The target was a bacterial MbtH-like domain-containing protein.

Target sequence: MSDTSEETYLVVTSEEGRYSIWPEYKDIPWGWRAEGTKGTKQACLDHIEKVWTDMRPLSLQRHMDGESQQ

Starting nanobody sequence: EVQLVESGGGLVQPGGSLTLSCAASGFTYRILYMAWYRQAPGKKRELVAGVGIFGGTYYMDSVKGRFTISRDNAKNSVYLQMNSLRAEDTAVYYCAARARVTSYQFSGYWGQGTLVTVSS

Folding the sequences together gives this model.
């Protein structure tokens, strides 16, 4: 299975408020959770950029809870 | 290394004005959203104002009409113009940024804060 066209990715977030994409077939790493969005690699990346440029206060607090990045 | 550096805090009388500045450095990818939060003693940190990379803004209700957020994308800087300051605006003000940090990862960052005291 190629990671360029057919592979499904999840949008995942950490308790520190980081976001990333993750292959759907792999278990999500400890400390991370599914955000609820899935799709192609590029669709997931585009989603994160859209959400992070137009965040409402409620969603913003969830994304910005982290104090330092490790 | 990524840094957010705030400046412009200080002591001001009620009704006065201050301009806060925050300069971001060390980012390789776009900074998607910049914001000011504040935290008064004994209170939770609260979002004061924010601005997205394309210019959309947000203000908490208590500062609308008194505070203006603006952003200079070329300098990766955000500013908060605070007018008609009140005692309840006294707080440490924090700059925050949300950015793409690699081709597939996104993260948020905080500055160290600048103190604003509104007192006679």
């Amino acid at each position: 299975m190629s990671d360029t066209s057919e592979e499904t990715y999840l949008v995942v977030t950490s308790e520190e408020g980081r976001y990333s994409i993750w292959p759907e077939y792999k278990d999500i790493p400890w400390g991370w959770r599914a955000e609820g969005t899935k799709g192609t690699k590029q669709a997931c990346l585009d989603h994160i950029e859209k959400v992070w440029t137009d965040m409402r206060p409620l969603s913003l607090q969830r994304h910005m809870d982290g104090e330092s990045q490790q | 290394e990524v840094q957010l550096v705030e400046s412009g805090g200080g002591l001001v009388q009620p009704g006065g004005s201050l301009t806060l500045s925050c300069a971001a450095s060390g980012f390789t990818y776009r900074i998607l959203y910049m914001a000011w939060y504040r935290q008064a003693p004994g209170k939770k940190r609260e979002l004061v104002a924010g601005v997205g990379i394309f210019g959309g803004t947000y203000y908490m209700d208590s500062v609308k009409g008194r505070f203006t957020i603006s952003r200079d994308n070329a300098k990766n800087s955000v500013y908060l113009q605070m007018n008609s300051l009140r005692a309840e605006d006294t707080a440490v003000y924090y700059c925050a940024a949300r950015a793409r940090v690699t081709s597939y990862q996104f993260s948020g960052y905080w500055g160290q804060g600048t103190l604003v005291t509104v007192s006679s």

All structures and outcomes described here were computed predictions, not measurements.

The first trial made the substitution Gln105→Leu in the binder's CDR3 (numbering is sequential along each chain). The starting design could not be placed reliably on the target, so the glutamine had no assignable contacts. The predicted verdict on binding was strongly favorable, and the variant became the reference, the design on which further substitutions were made and judged. Leu105 lay against target Arg18 and Trp32, whose aliphatic stem and indole ring probably suited a hydrocarbon better than a polar amide.

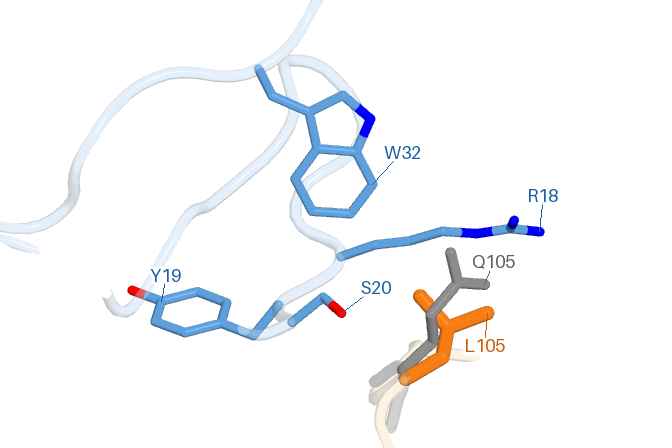
Gln105→Leu, with the old side chain in gray, the new one in orange, and target Arg18, Tyr19, Ser20 and Trp32 in blue. Each close-up shows one of several predicted models, with close polar atoms joined by dashes; a bond that most other predictions lack is treated as absent in the text.

The second trial, Gly52→Asn, altered a CDR2 glycine that only grazed target Thr53. In terms of predicted binding, the variant was superior to the reference and replaced it. Asn52 rested on target Thr53 and Met55, and binder Tyr58 also gained contact with Met55. The added side chain seemingly filled space that glycine had left empty.

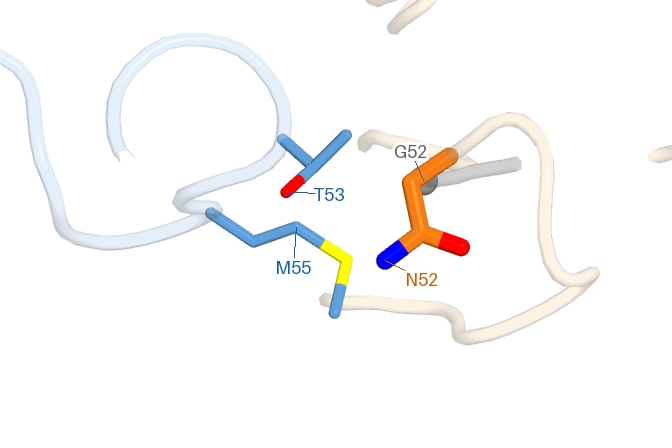
Gly52→Asn beside target Thr53 and Met55.

In the third trial, Leu105→Val shortened the side chain lying against target Arg18. The computed effect on binding was strongly unfavorable, and leucine was retained. Valine only brushed target Arg18, Tyr19 and Ser20, suggesting that this position needed reach as well as hydrophobicity.

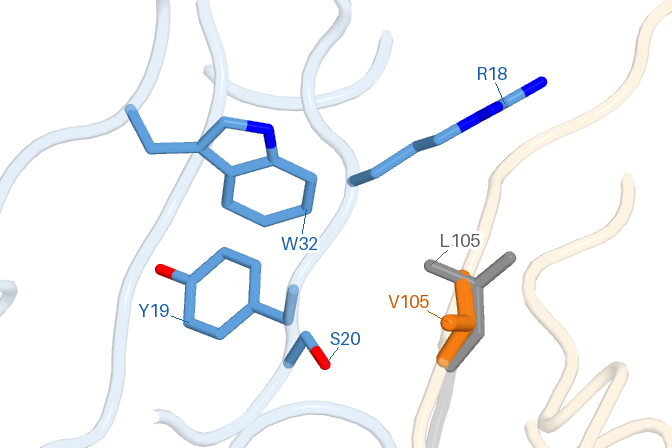
Leu105→Val with target Arg18, Tyr19, Ser20 and Trp32.

The fourth trial tested Phe106→Val in CDR3. The phenylalanine formed a backbone-to-backbone hydrogen bond with target Tyr19 and nestled among that strand residue and the helical Leu45, Ile48, Glu49 and Trp52. Introducing valine greatly decreased the predicted affinity, and the reference stood. No dependable binding orientation remained, perhaps because a small branched side chain could not span the space between strand and helix.

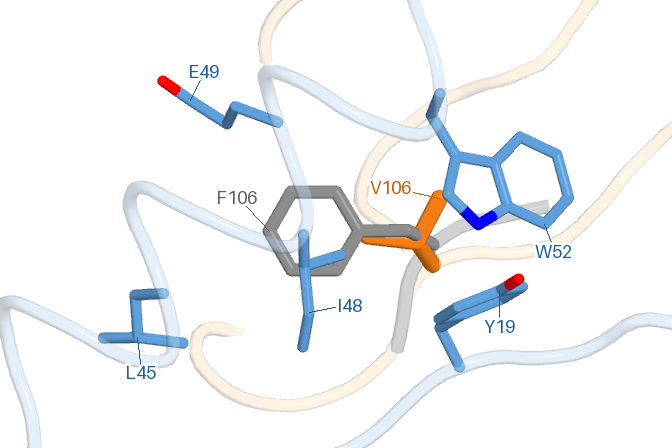
Phe106→Val among target Tyr19, Leu45, Ile48, Glu49 and Trp52.

The fifth trial, Arg100→Tyr, replaced a CDR3 arginine that formed a salt bridge with target Glu49. The modelled verdict was strongly unfavorable, so arginine stayed. Tyrosine hydrogen-bonded to Glu49, and binder Ser107 gained a hydrogen bond to target Arg18, but binder Phe106 lost its packing with Glu49. Neutral hydroxyl groups apparently could not make up for the charge pair.

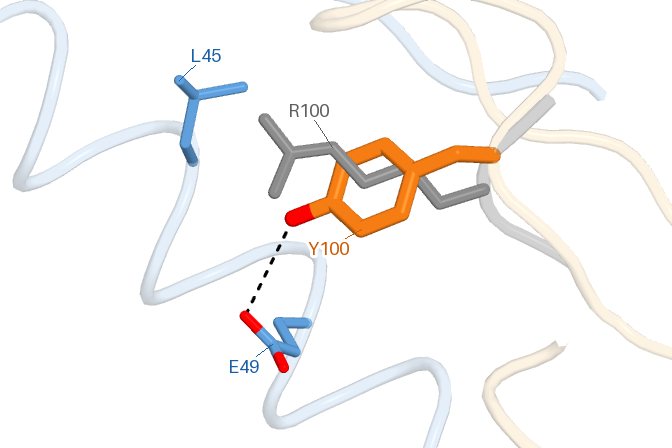
Arg100→Tyr near target Leu45 and Glu49.

The sixth trial, Phe106→Asn, put an amide in place of the ring seated between target Tyr19 and the helix bearing Trp52. The variant was predicted to bind far less well than the reference and was set aside. It had no trustworthy placement on the target, and a short polar group was presumably a poor match for this largely nonpolar site.

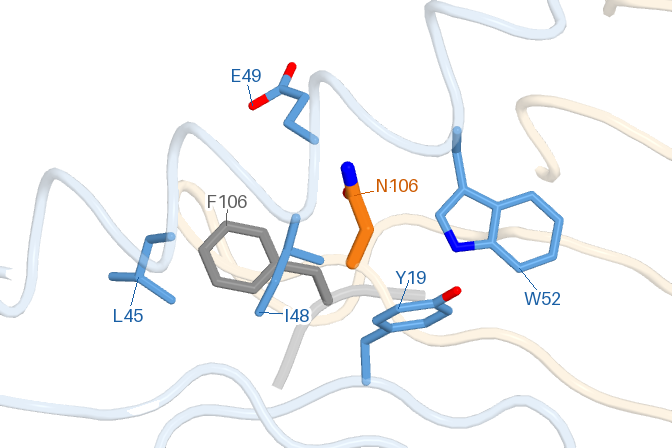
Phe106→Asn with target Tyr19, Leu45, Ile48, Glu49 and Trp52.

In the seventh trial, Gly50→Phe added a ring at a CDR2 position in marginal contact with target Met55. The expected effect on binding was about neutral, and the substitution was not carried forward. Phe50 leaned on target Asp54, while binder Tyr58 lost its contact with Met55, so one interaction may simply have been traded for another.

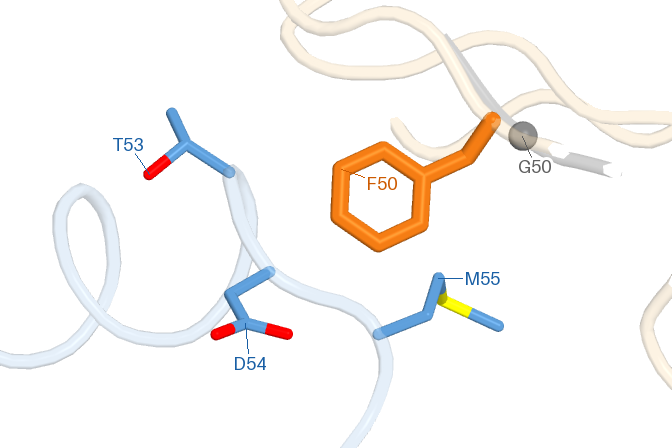
Gly50→Phe beside target Thr53, Asp54 and Met55.

The eighth trial, Tyr33→Asp, changed a CDR1 residue resting on target Met55. Introducing aspartate decreased the predicted affinity, and tyrosine was kept. Asp33 made only glancing contact with target Trp52 and Leu60, and binder Leu105 no longer packed against target Arg18. Aromatic rings pair well with methionine, and a short carboxylate probably could not cover the same surface.

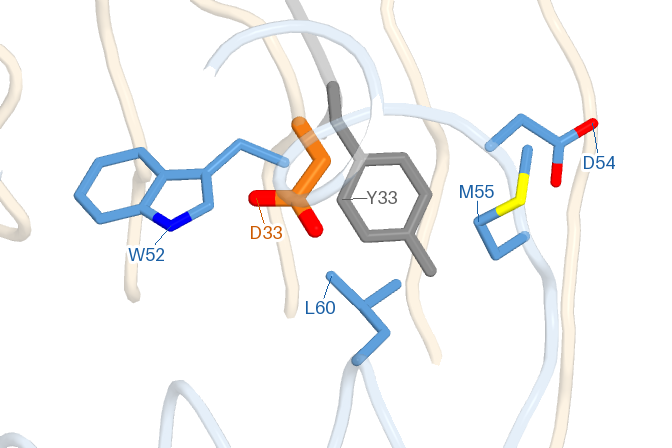
Tyr33→Asp with target Trp52, Asp54, Met55 and Leu60.

The ninth trial combined Ala96→Val/Gly108→Pro in CDR3. Ala96 had no persistent contact with the target, and Gly108 just reached target Trp52. For the pair, the predicted verdict was favorable, and both substitutions entered the reference. Val96 still had no regular target partner, whereas Pro108 fitted against target Gly17, Arg18 and Trp52. Proline may have added nonpolar surface and stiffened the loop, but valine could have helped from within the binder, and neither was tested alone.

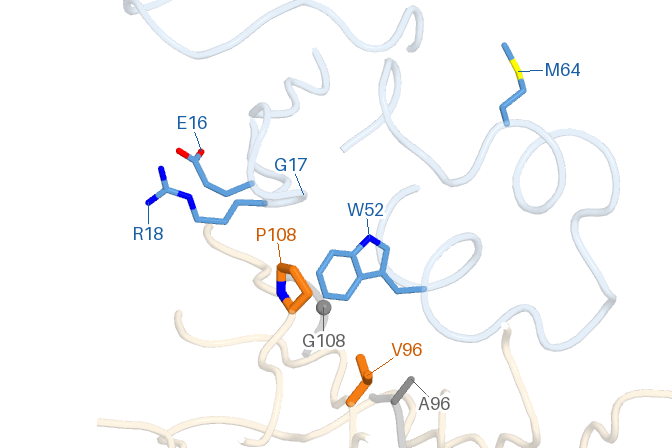
Ala96→Val/Gly108→Pro with target Glu16, Gly17, Arg18, Trp52 and Met64.

The tenth trial made the substitution Phe106→Leu, where the phenylalanine still contacted target Tyr19, Leu45, Ile48, Glu49 and Trp52. In terms of modelled binding, the variant was far inferior to the reference and was dropped. It could not be positioned with any certainty. Since leucine is itself hydrophobic, the site seemed to require the size or flat shape of an aromatic ring.

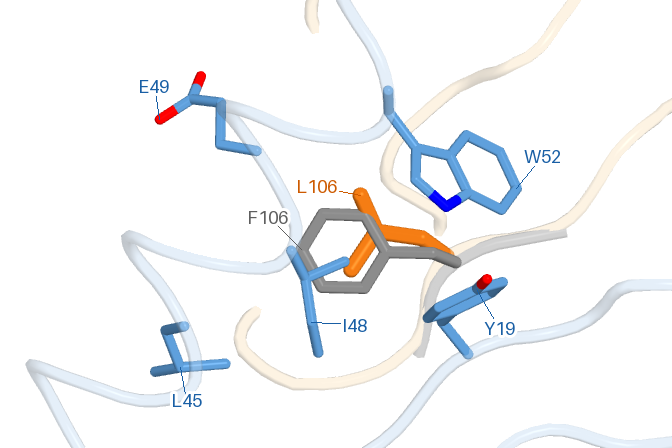
Phe106→Leu among target Tyr19, Leu45, Ile48, Glu49 and Trp52.

In the eleventh trial, Arg98→Asn/Ser107→Arg altered CDR3 residues lying against target Trp52 and Arg18, respectively. The computed effect was strongly unfavorable for binding, and neither was adopted. Both new residues kept those partners, but binder Leu105 lost contact with target Trp32, and binder Pro108 with target Arg18. A bulky cation beside Arg18 might have disturbed the loop, although the shorter side chain at position 98 could also have been responsible.

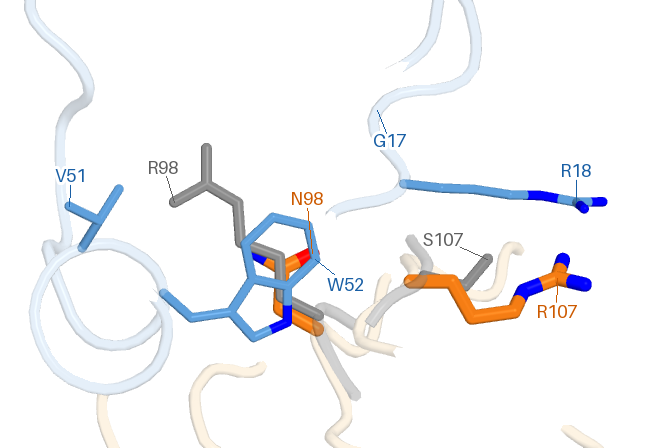
Arg98→Asn/Ser107→Arg near target Gly17, Arg18, Val51 and Trp52.

The twelfth trial, Arg98→Val, changed only the arginine that lay on target Trp52. Introducing valine lowered the expected affinity, leaving the reference in place. Val98 still touched Trp52, and binder Tyr33 gained contact with it, but binder Phe106 lost its packing with target Tyr19 and Trp52, as did binder Leu32 with target Thr53. The long arginine may have helped seat Trp52 in a way that suited the surrounding contacts.

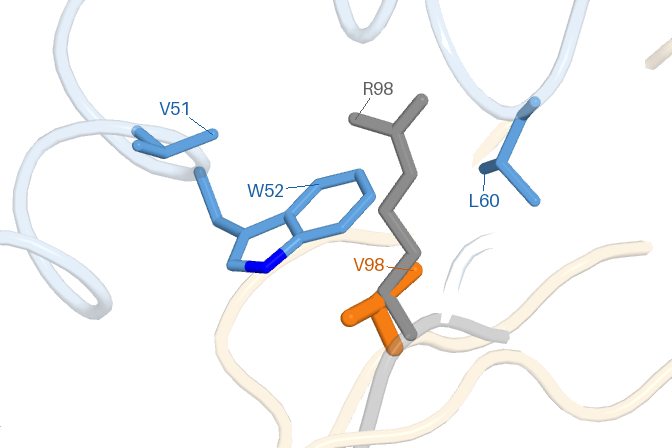
Arg98→Val with target Val51, Trp52 and Leu60.

The thirteenth trial, Tyr58→Asn, replaced a CDR2 ring that covered target Met55 and Pro57. The predicted verdict was roughly neutral, and the reference kept its tyrosine. Asn58 maintained contact with Met55 alone, which suggested that Pro57 contributed little.

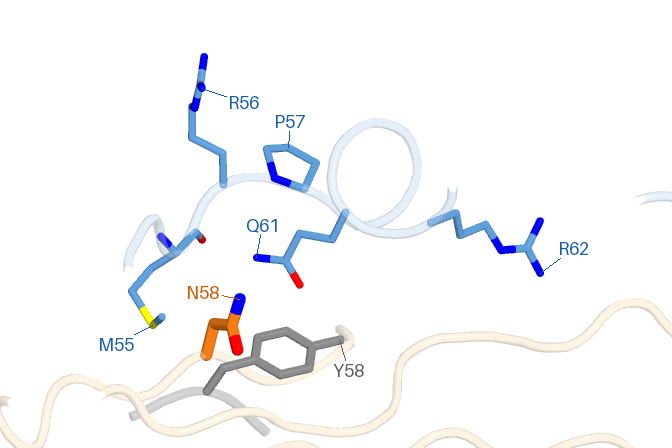
Tyr58→Asn beside target Met55, Arg56, Pro57, Gln61 and Arg62.

The fourteenth trial repeated Phe106→Asn, now in the presence of binder Val96 and Pro108, again replacing the ring between target Tyr19 and the helix. In predicted binding, the variant was far inferior to the reference and was not retained. Once more no reliable complex emerged, so those two substitutions apparently could not compensate for the missing ring.

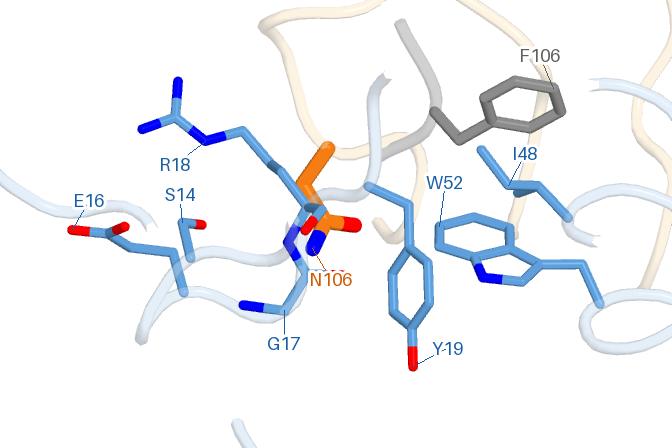
Phe106→Asn, laid onto the earlier design's pose, with target residues including Arg18, Tyr19, Ile48 and Trp52.

In the fifteenth trial, Leu32→Arg changed a CDR1 residue in contact with target Glu49 and Thr53. The modelled effect on binding was unfavorable, and leucine remained. Arg32 formed a salt bridge with Glu49 and lay along target Trp52 and Thr53, but binder Arg30 lost its own bridge to Glu49. The new arginine probably competed for a carboxylate that was already well paired.

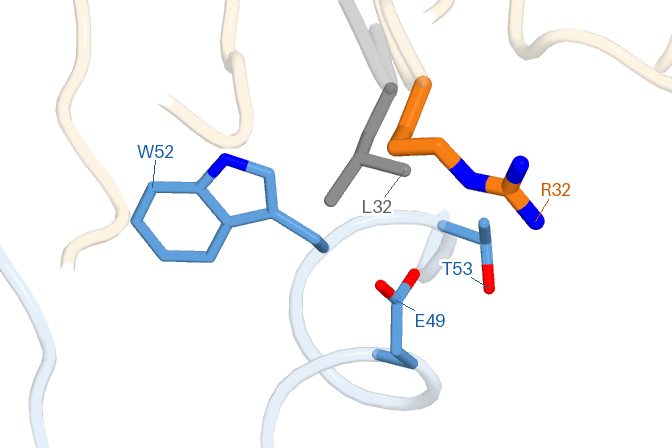
Leu32→Arg with target Glu49, Trp52 and Thr53.

The sixteenth trial combined Gly56→Met/Ser107→Trp. Gly56, in CDR2, skimmed target Met55, while Ser107 sat against target Arg18. Introducing the pair sharply decreased the predicted affinity, and both were discarded. Met56 still only skimmed Met55, and Trp107 lay against Arg18, but binder Leu105 lost its packing with target Arg18 and Trp32. Crowding by the adjacent indole was a plausible cause, though the two substitutions were not separated.

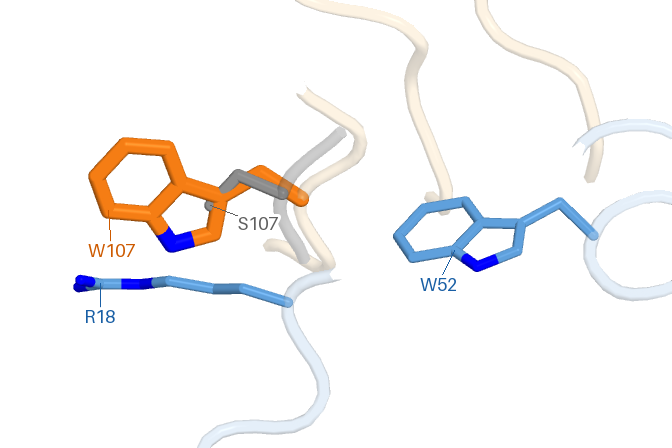
Ser107→Trp beside target Arg18 and Trp52.

The best design overall was that of the ninth trial, carrying Gly52→Asn/Ala96→Val/Gln105→Leu/Gly108→Pro. It was predicted to bind far better than the starting design, although its modelled interface was only moderately certain.

Final sequence: EVQLVESGGGLVQPGGSLTLSCAASGFTYRILYMAWYRQAPGKKRELVAGVNIFGGTYYMDSVKGRFTISRDNAKNSVYLQMNSLRAEDTAVYYCVARARVTSYLFSPYWGQGTLVTVSS

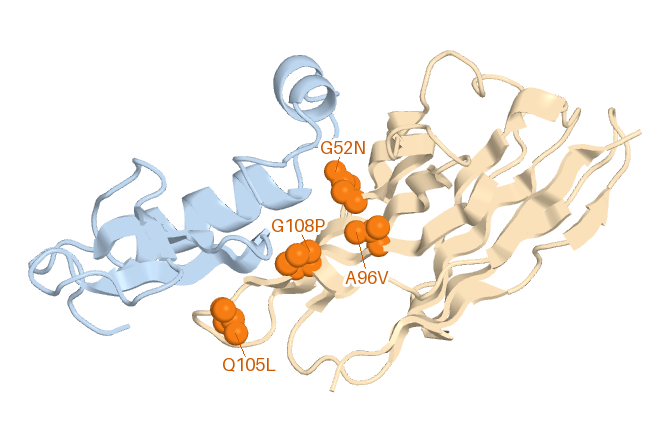
The whole final complex, with the target in pale blue, the binder in pale orange and the side chains that differ from the start as orange spheres.

Taken together, the predictions favored a binder whose CDR3 followed the target strand from Gly17 to Ile21 and reached the neighboring helix. Binder Phe106 was central, and valine, leucine and asparagine all failed to replace it. Beside it, binder Tyr104 made a backbone hydrogen bond to target Ser20, and position 105 favored leucine, nonpolar and long enough to reach target Arg18 and Trp32. Pro108 was favored together with Val96. Facing the helix, the preferred binder had a long arginine at position 98 against target Trp52, positive charges at 30 and 100 for target Glu49, and leucine at 32. Target Thr53 and Met55 were best served by binder Asn52, which hydrogen-bonded to the Thr53 backbone in the final model, and by the aromatic Tyr33. Binder positions 50 and 58 each tolerated the one substitution tried.

The predictions argued against shortening the side chains at binder positions 33, 98, 105 and 106, removing the charge at 100, or directing another arginine at target Glu49. Bulky residues at binder position 107 were also suspect, although they were tested only alongside other substitutions.